A tryptophan on one helix of the target sits at the middle of this binding site, with nonpolar side chains on one side and acidic ones on the other. The target is a DUF6415 family natural product biosynthesis protein from an unclassified Streptomyces, possibly a single domain of it, and the binder is a nanobody. All structures here are models, so every effect on binding is a prediction rather than a measurement.

Target: MLGLLRRWAWTALDSEAVLDDVATALDGMTPSEEAIGTFVRRLRGHLMQLVDIAVSTRVRQKSAYADILIQQARALRAEEMPGGHHRGVPHLRRTAWFVSELLDQLVALGSIEGAA

Starting nanobody: QVQLQESGGGLVQTGGSLRLSCKASGRTSSIDDMAWSRQAPGKQREFVASILYFFDSTYYSGSVKGRFTVSRDNAKETVYLQMNDLKPEDSAVYYCAAIVRVSGGRRRAKADYWGRGTQVTVSS

The two are predicted to dock like this:
């Protein structure tokens, strides 16, 4: 059993994959009902990874907006996964928006290498 | 380029209610998000609630969820914070913030503008 605080080893974020998923979700094409679940799961995964990076790099102390974004992301993450297409598309797009915004802030604050 | 004016603070007894207002002026069409934060003496500023304009969705800290409601009147460029069931630990200066899109810089840069705050004091 873990008796000591385990430091989480995290790998470099695949920022291109994140950006590709964001662009797909916000592109304006309505995804199929089958595709929504896959996209939502990936985007929620991206969001959780970005929140972990933000906390570990202490951006909350550096930026009031980043703190607001983290709190909004935590609230969104607590929402139940939507069922069906009509509830799924708005949730997909909100999730993609938060991923995009948090990524942009972490790049601007030097917590993540910018995609040049 | 965005100015914010809070109003509605004051003294209220435990269990009471207050409604704060935040009027935005200037380049308000670029506002993406409005938020409320608070700061008690000797404490760090903490998030209270926000409304994201794009989705018209609201978010709350755990300490105020269920008691506070943030809302928006687009016609008046005003955001409200309805505070019910107030407790002494809610006593603080309440600040309104606007998150605003700005041009230039890398990616979609944002700036935050803050009001001067309004005092809320909850007596036991």
């Amino acid at each position: 059993m873990l008796g000591l605080l385990r430091r989480w080893a995290w790998t470099a974020l695949d920022s291109e994959a994140v950006l590709d998923d964001v662009a797909t979700a916000l592109d304006g094409m309505t995804p199929s009902e089958e595709a929504i679940g896959t996209f939502v799961r990936r985007l929620r995964g991206h969001l959780m990874q970005l929140v972990d990076i933000a906390v570990s790099t202490r951006v909350r102390q550096k930026s009031a907006y980043a703190d607001i974004l983290i709190q909004q992301a935590r609230a969104l993450r607590a929402e139940e996964m939507p069922g069906g297409h009509h509830r799924g598309v708005p949730h997909l797009r909100r999730t993609a928006w938060f991923v995009s915004e948090l990524l942009d802030q972490l790049v601007a604050l030097g917590s993540i290498e910018g995609a040049a | 380029q965005v100015q914010l004016q809070e109003s509605g603070g004051g003294l209220v007894q435990t269990g009471g209610s207050l409604r704060l207002s935040c009027k935005a002026s200037g380049r308000t069409s670029s506002i993406d998000d409005m938020a409320w934060s608070r700061q008690a003496p000797g404490k760090q500023r903490e998030f209270v609630a926000s409304i994201l304009y794009f989705f018209d969705s609201t978010y709350y800290s755990g300490s105020v969820k269920g008691r506070f409601t943030v809302s928006r009147d687009n016609a008046k460029e005003t955001v409200y914070l309805q505070m019910n069931d107030l407790k002494p630990e809610d006593s603080a200066v309440y600040y309104c913030a606007a998150i605003v899109r700005v041009s230039g810089g890398r990616r979609r840069a944002k700036a935050d503008y803050w009001g001067r705050g309004t005092q809320v004091t909850v007596s036991s």

Numbering runs sequentially along each chain, not by an antibody scheme. The tryptophan is target W97. The binder's CDR2 covers it and its neighbors R94 and F98, while CDR3 reaches target Y65, E101 and D104. Each round makes swaps in the current lead, initially the starting nanobody.

## Round 1: position 99

We begin with I to L at position 99, in CDR3, where the isoleucine rests against target Y65. The result is a large predicted loss, with no reliable binding pose. Leucine is the same size but branches farther from the backbone, so shape may be the problem.

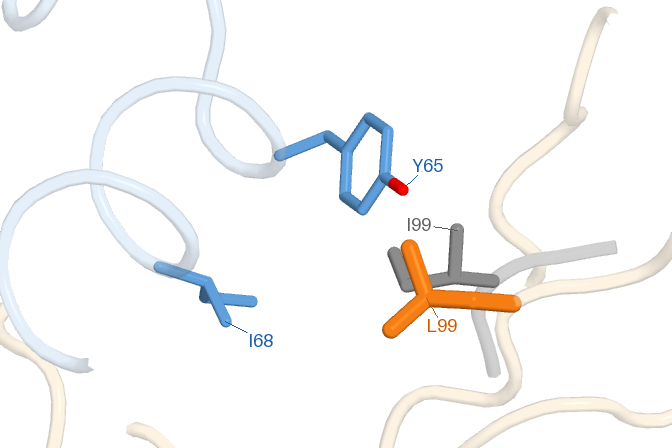
I to L at position 99 near target Y65 and I68, with the old side chain gray, the new one orange and target residues blue. In every panel, a dashed line is a polar contact in that particular model; the text follows the consensus of the predictions, so the two can differ.

## Round 2: position 34

Next is M to V at position 34, a CDR1 residue with no lasting target contact. The variant is a much better predicted binder and becomes the current lead. Valine makes no lasting contact either, so the interface offers no explanation. This position usually faces a nanobody's core and might influence how the loops sit.

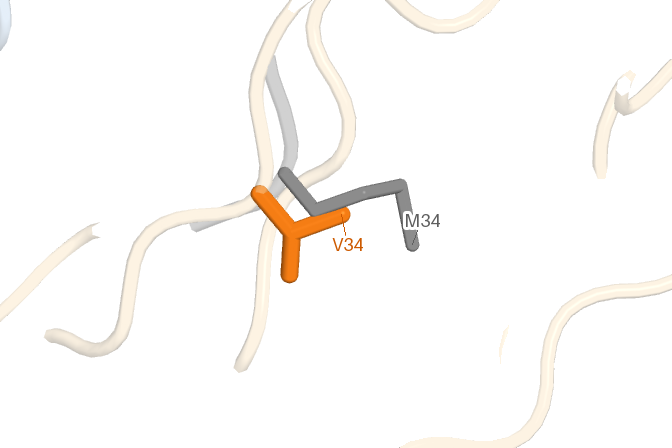
M to V at position 34, with no target residue close enough to draw.

## Round 3: position 59

The swap is Y to F at position 59, in CDR2. The tyrosine lies against target Q72, A75, L76 and F98 and hydrogen-bonds to R94. Removing its hydroxyl is expected to reduce affinity, and the lead stays. Phenylalanine keeps the packing but loses the bond. Binder S57 bonds to R94 instead, apparently without making up the difference.

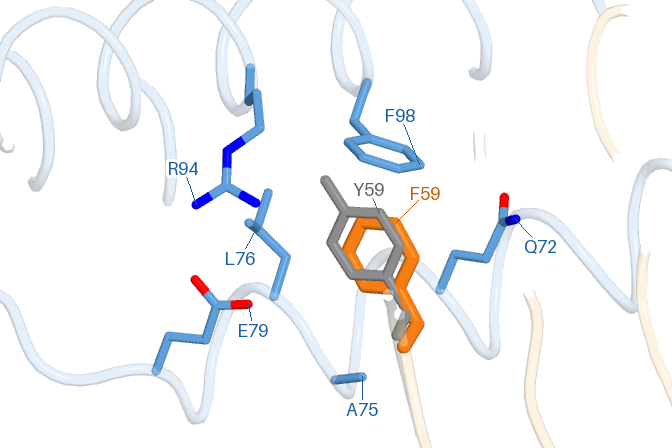
Y to F at position 59 among target Q72, A75, L76, R94 and F98.

## Round 4: position 110

Here we make K to R at position 110, in CDR3. The lysine leans on target Y65 and forms a salt bridge with E101. The swap is computed to be favorable and is carried forward. Arginine keeps both contacts, and binder R106 now touches target A108. The flat guanidinium group may be better at meeting a ring and a carboxylate together.

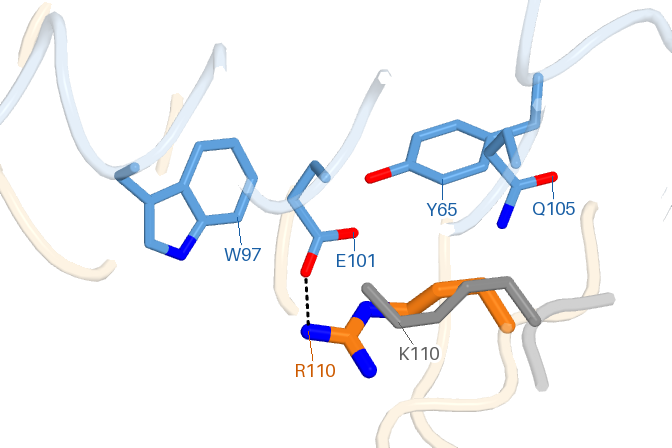
K to R at position 110 near target Y65, W97, E101 and Q105.

## Round 5: positions 33 and 54

Two swaps come together: D to T at position 33, in CDR1, and F to A at position 54, in CDR2. The aspartate hydrogen-bonds to target Q72, while the phenylalanine has no persistent contact. The pair brings a predicted gain, and both swaps join the lead.

T33 only grazes target I68 and Q72, and A54 makes no lasting contact. Binder S50 trades its hydrogen bond to Q72 for packing, I99 reaches target I68, and two framework contacts disappear. We cannot credit either swap separately.

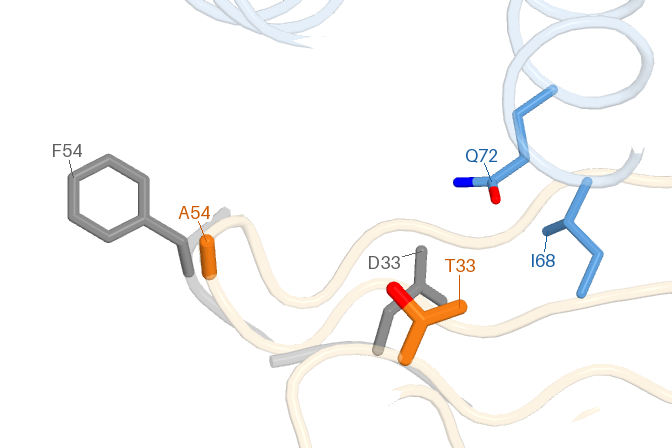
D to T at position 33 and F to A at position 54, with target I68 and Q72.

## Round 6: position 57

Now consider S to N at position 57, where the CDR2 serine just brushes target R94. This variant is far inferior by the score and is dropped. Asparagine hydrogen-bonds to target Q72 and R94 and touches F98, but the pose shifts, separating binder A35 from target I68 and binder F55 from target R93. The new bonds seem to cost more than they return.

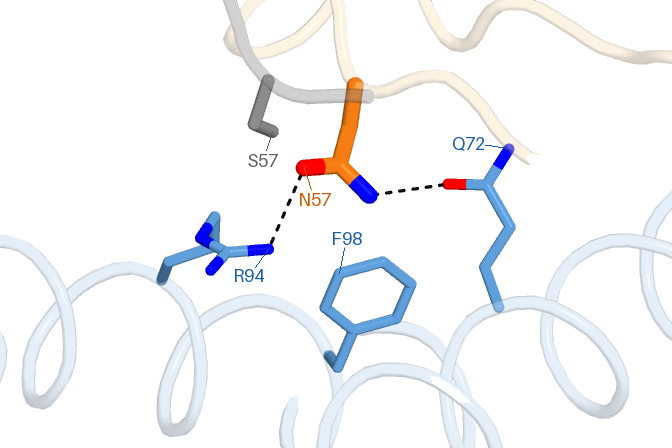
S to N at position 57 near target Q72, R94 and F98.

## Round 7: position 55

The swap is F to Y at position 55, whose CDR2 ring sits against target R93, R94 and W97. A much poorer predicted binder results, with no dependable pose. The added hydroxyl may lack room or a partner to repay its desolvation.

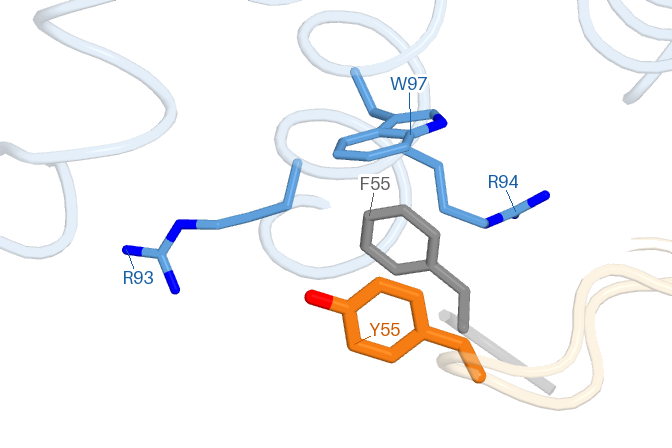
F to Y at position 55, overlaid on the earlier pose, with target R93, R94 and W97.

## Round 8: position 52

We try L to M at position 52, the CDR2 leucine nestled against target W97 and F98. This is expected to reduce affinity sharply. Methionine retains both rings and adds target Y65, I68, L69 and Q72, yet the binder shifts and loses the same A35 and F55 contacts as in round 6. Leucine's compact shape probably seats the loop better.

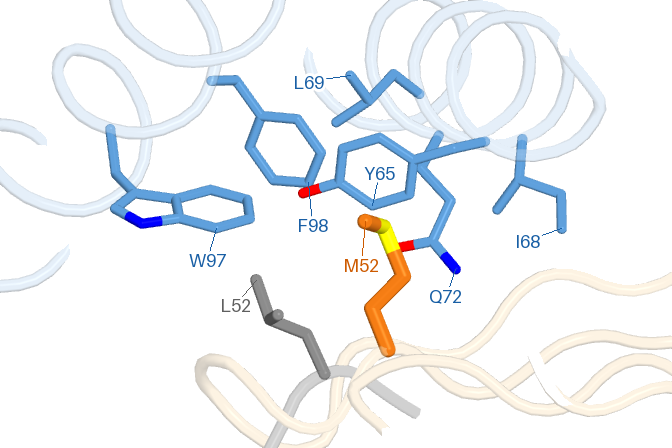
L to M at position 52 among target Y65, I68, L69, Q72, W97 and F98.

## Round 9: position 59

With Y to I at position 59, we replace the ring that spans target Q72, A75, L76 and F98 and bonds to R94. The predicted loss is large. Of those partners, isoleucine reaches only Q72. Comparison with round 3 suggests that ring and hydroxyl each contribute.

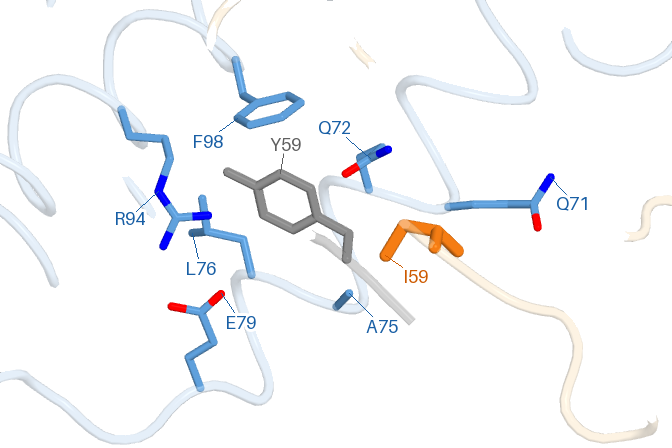
Y to I at position 59 near target Q72, A75, L76, R94 and F98.

## Round 10: positions 52 and 59

This round combines L to S at position 52 with Y to W at position 59. Both old residues touch target F98, the leucine also meeting W97 and the tyrosine bonding to R94. The combination is computed to be strongly unfavorable and yields no trustworthy pose. Serine could leave a cavity and tryptophan could crowd its neighbors, but we cannot separate the effects.

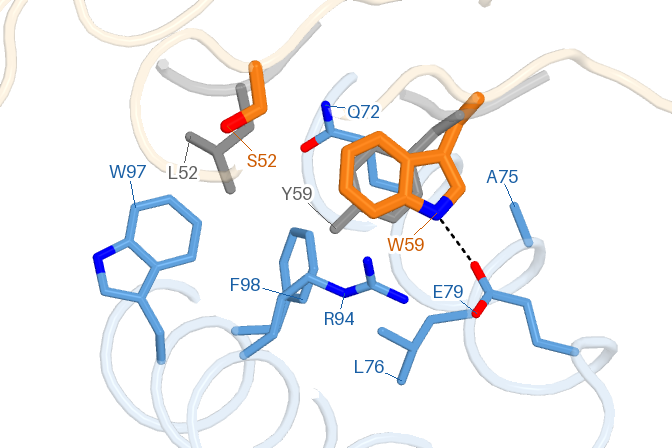
L to S at position 52 and Y to W at position 59, with target Q72, R94, W97 and F98.

## Round 11: position 108

Next comes R to F at position 108, in CDR3. The arginine hydrogen-bonds to target S100, pairs with E101 and lies against D104. Predicted binding is essentially unchanged, so the lead keeps arginine. Phenylalanine retains only the D104 packing. Perhaps the polar contacts are worth little more than the water they displace.

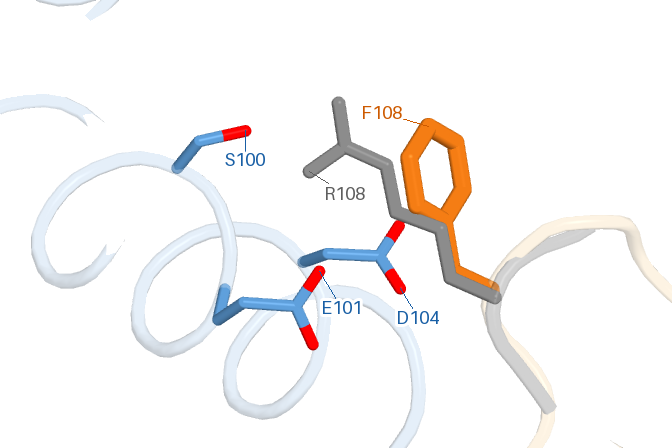
R to F at position 108 near target S100, E101 and D104.

## Round 12: positions 50 and 55

We pair S to I at position 50, which touches target Q72, with F to Y at position 55, which covers R93, R94 and W97. By the score the variant is far inferior, and no convincing pose emerges. The tyrosine alone does this in round 7, so the isoleucine's effect remains unknown.

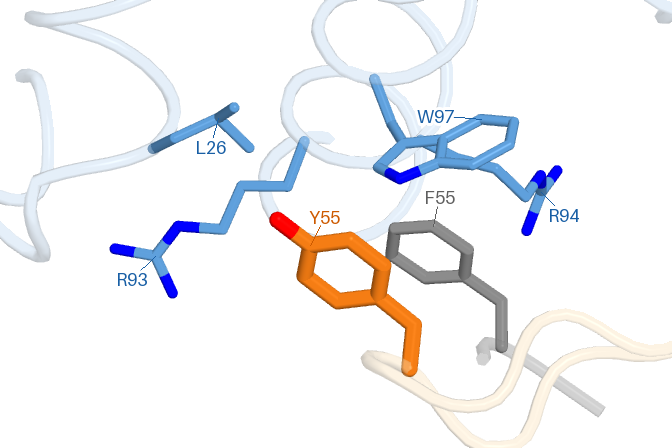
F to Y at position 55 with target L26, R93, R94 and W97.

## Round 13: positions 59 and 110

The swaps are Y to W at position 59 and R to Y at position 110. The old tyrosine bridges target Q72, R94 and F98, and the arginine engages Y65 and E101. Together they give a much poorer predicted binder without a reliable pose. Tryptophan is shared with round 10, which makes its bulk a suspect, but losing the charge at 110 could also matter.

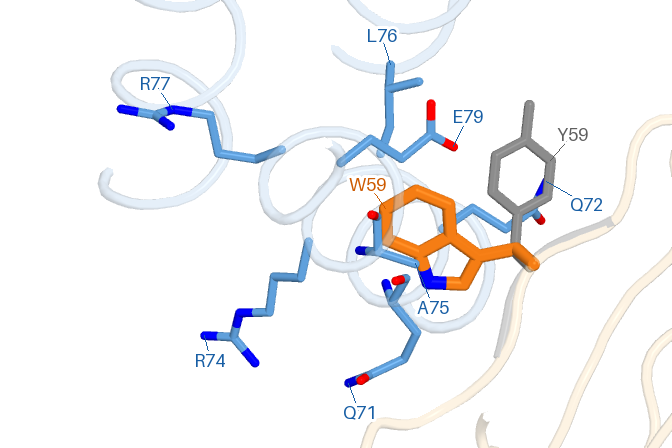
Y to W at position 59, overlaid on the earlier pose, with target Q72, A75, L76 and E79.

## Round 14: position 52

Take L to Y at position 52, again replacing the leucine against target W97 and F98. The swap is computed to be very unfavorable, and the model finds no settled pose. As with methionine, a longer side chain probably fits this space badly.

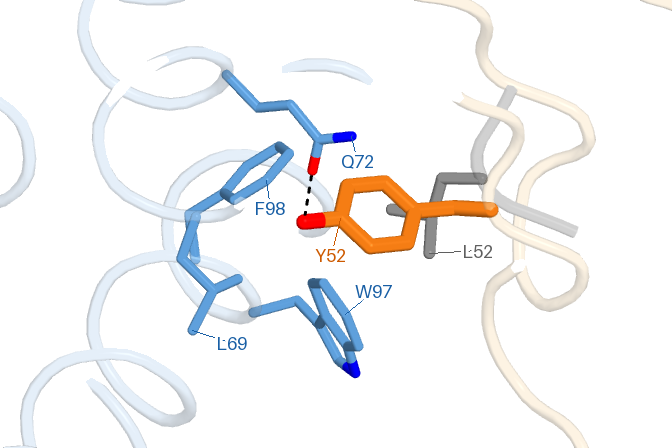
L to Y at position 52 near target L69, Q72, W97 and F98.

## Round 15: position 99

The swap is I to M at position 99, where isoleucine now touches target Y65 and I68. The variant is about level by the score and is not adopted. Methionine keeps both contacts and adds target A64. Its flexible chain may adapt where leucine's fork cannot, though round 1 uses an earlier lead.

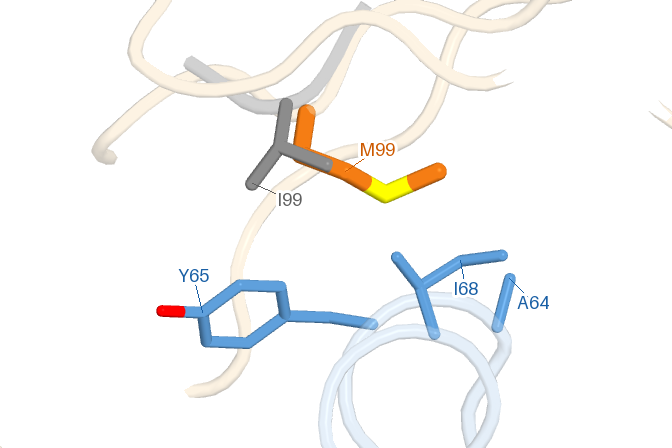
I to M at position 99 near target A64, Y65 and I68.

## Round 16: positions 57 and 111

We combine S to G at position 57, which skims target R94, with A to E at position 111, a CDR3 residue without regular target contact. The pair is expected to reduce affinity and is set aside. Neither new residue holds a contact, while binder Y59 loses its bond to R94 and F55 leaves target R93. Glycine might loosen CDR2, or glutamate might disturb CDR3 near an acidic surface.

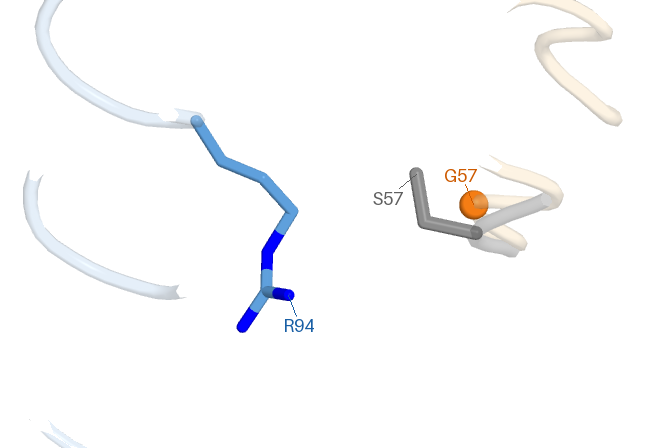
S to G at position 57 with target R94.

## What the target wants

The best design is the lead from round 5, carrying T33, V34, A54 and R110. It is a much better predicted binder than the start, with a confidently modeled interface.

Final nanobody: QVQLQESGGGLVQTGGSLRLSCKASGRTSSIDTVAWSRQAPGKQREFVASILYAFDSTYYSGSVKGRFTVSRDNAKETVYLQMNDLKPEDSAVYYCAAIVRVSGGRRRARADYWGRGTQVTVSS

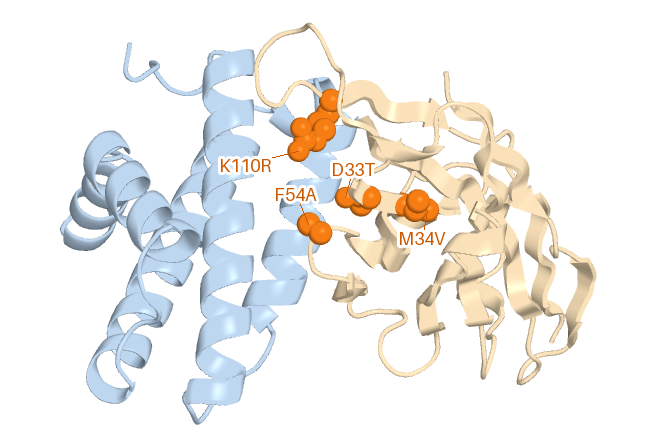
The final complex, with the target pale blue, the binder pale orange and side chains that differ from the start as orange spheres.

The predictions favor a closely fitted CDR2: leucine at 52 against target W97 and F98, phenylalanine at 55 against R93, R94 and W97, and tyrosine at 59, whose ring packs across both helices while its hydroxyl meets R94.

In CDR3, they favor isoleucine or methionine at 99 against target Y65 and I68, and arginine at 110 against Y65 and E101. Binder R106 and R108 also meet the acidic patch, though the charge at 108 appears dispensable. Valine at 34 is preferred despite making no steady contact.

The models argue against longer side chains at 52, a hydroxyl at 55, asparagine at 57, leucine at 99, and removing the hydroxyl or ring at 59. In these predictions, extra contacts do not help when they come with a shifted pose.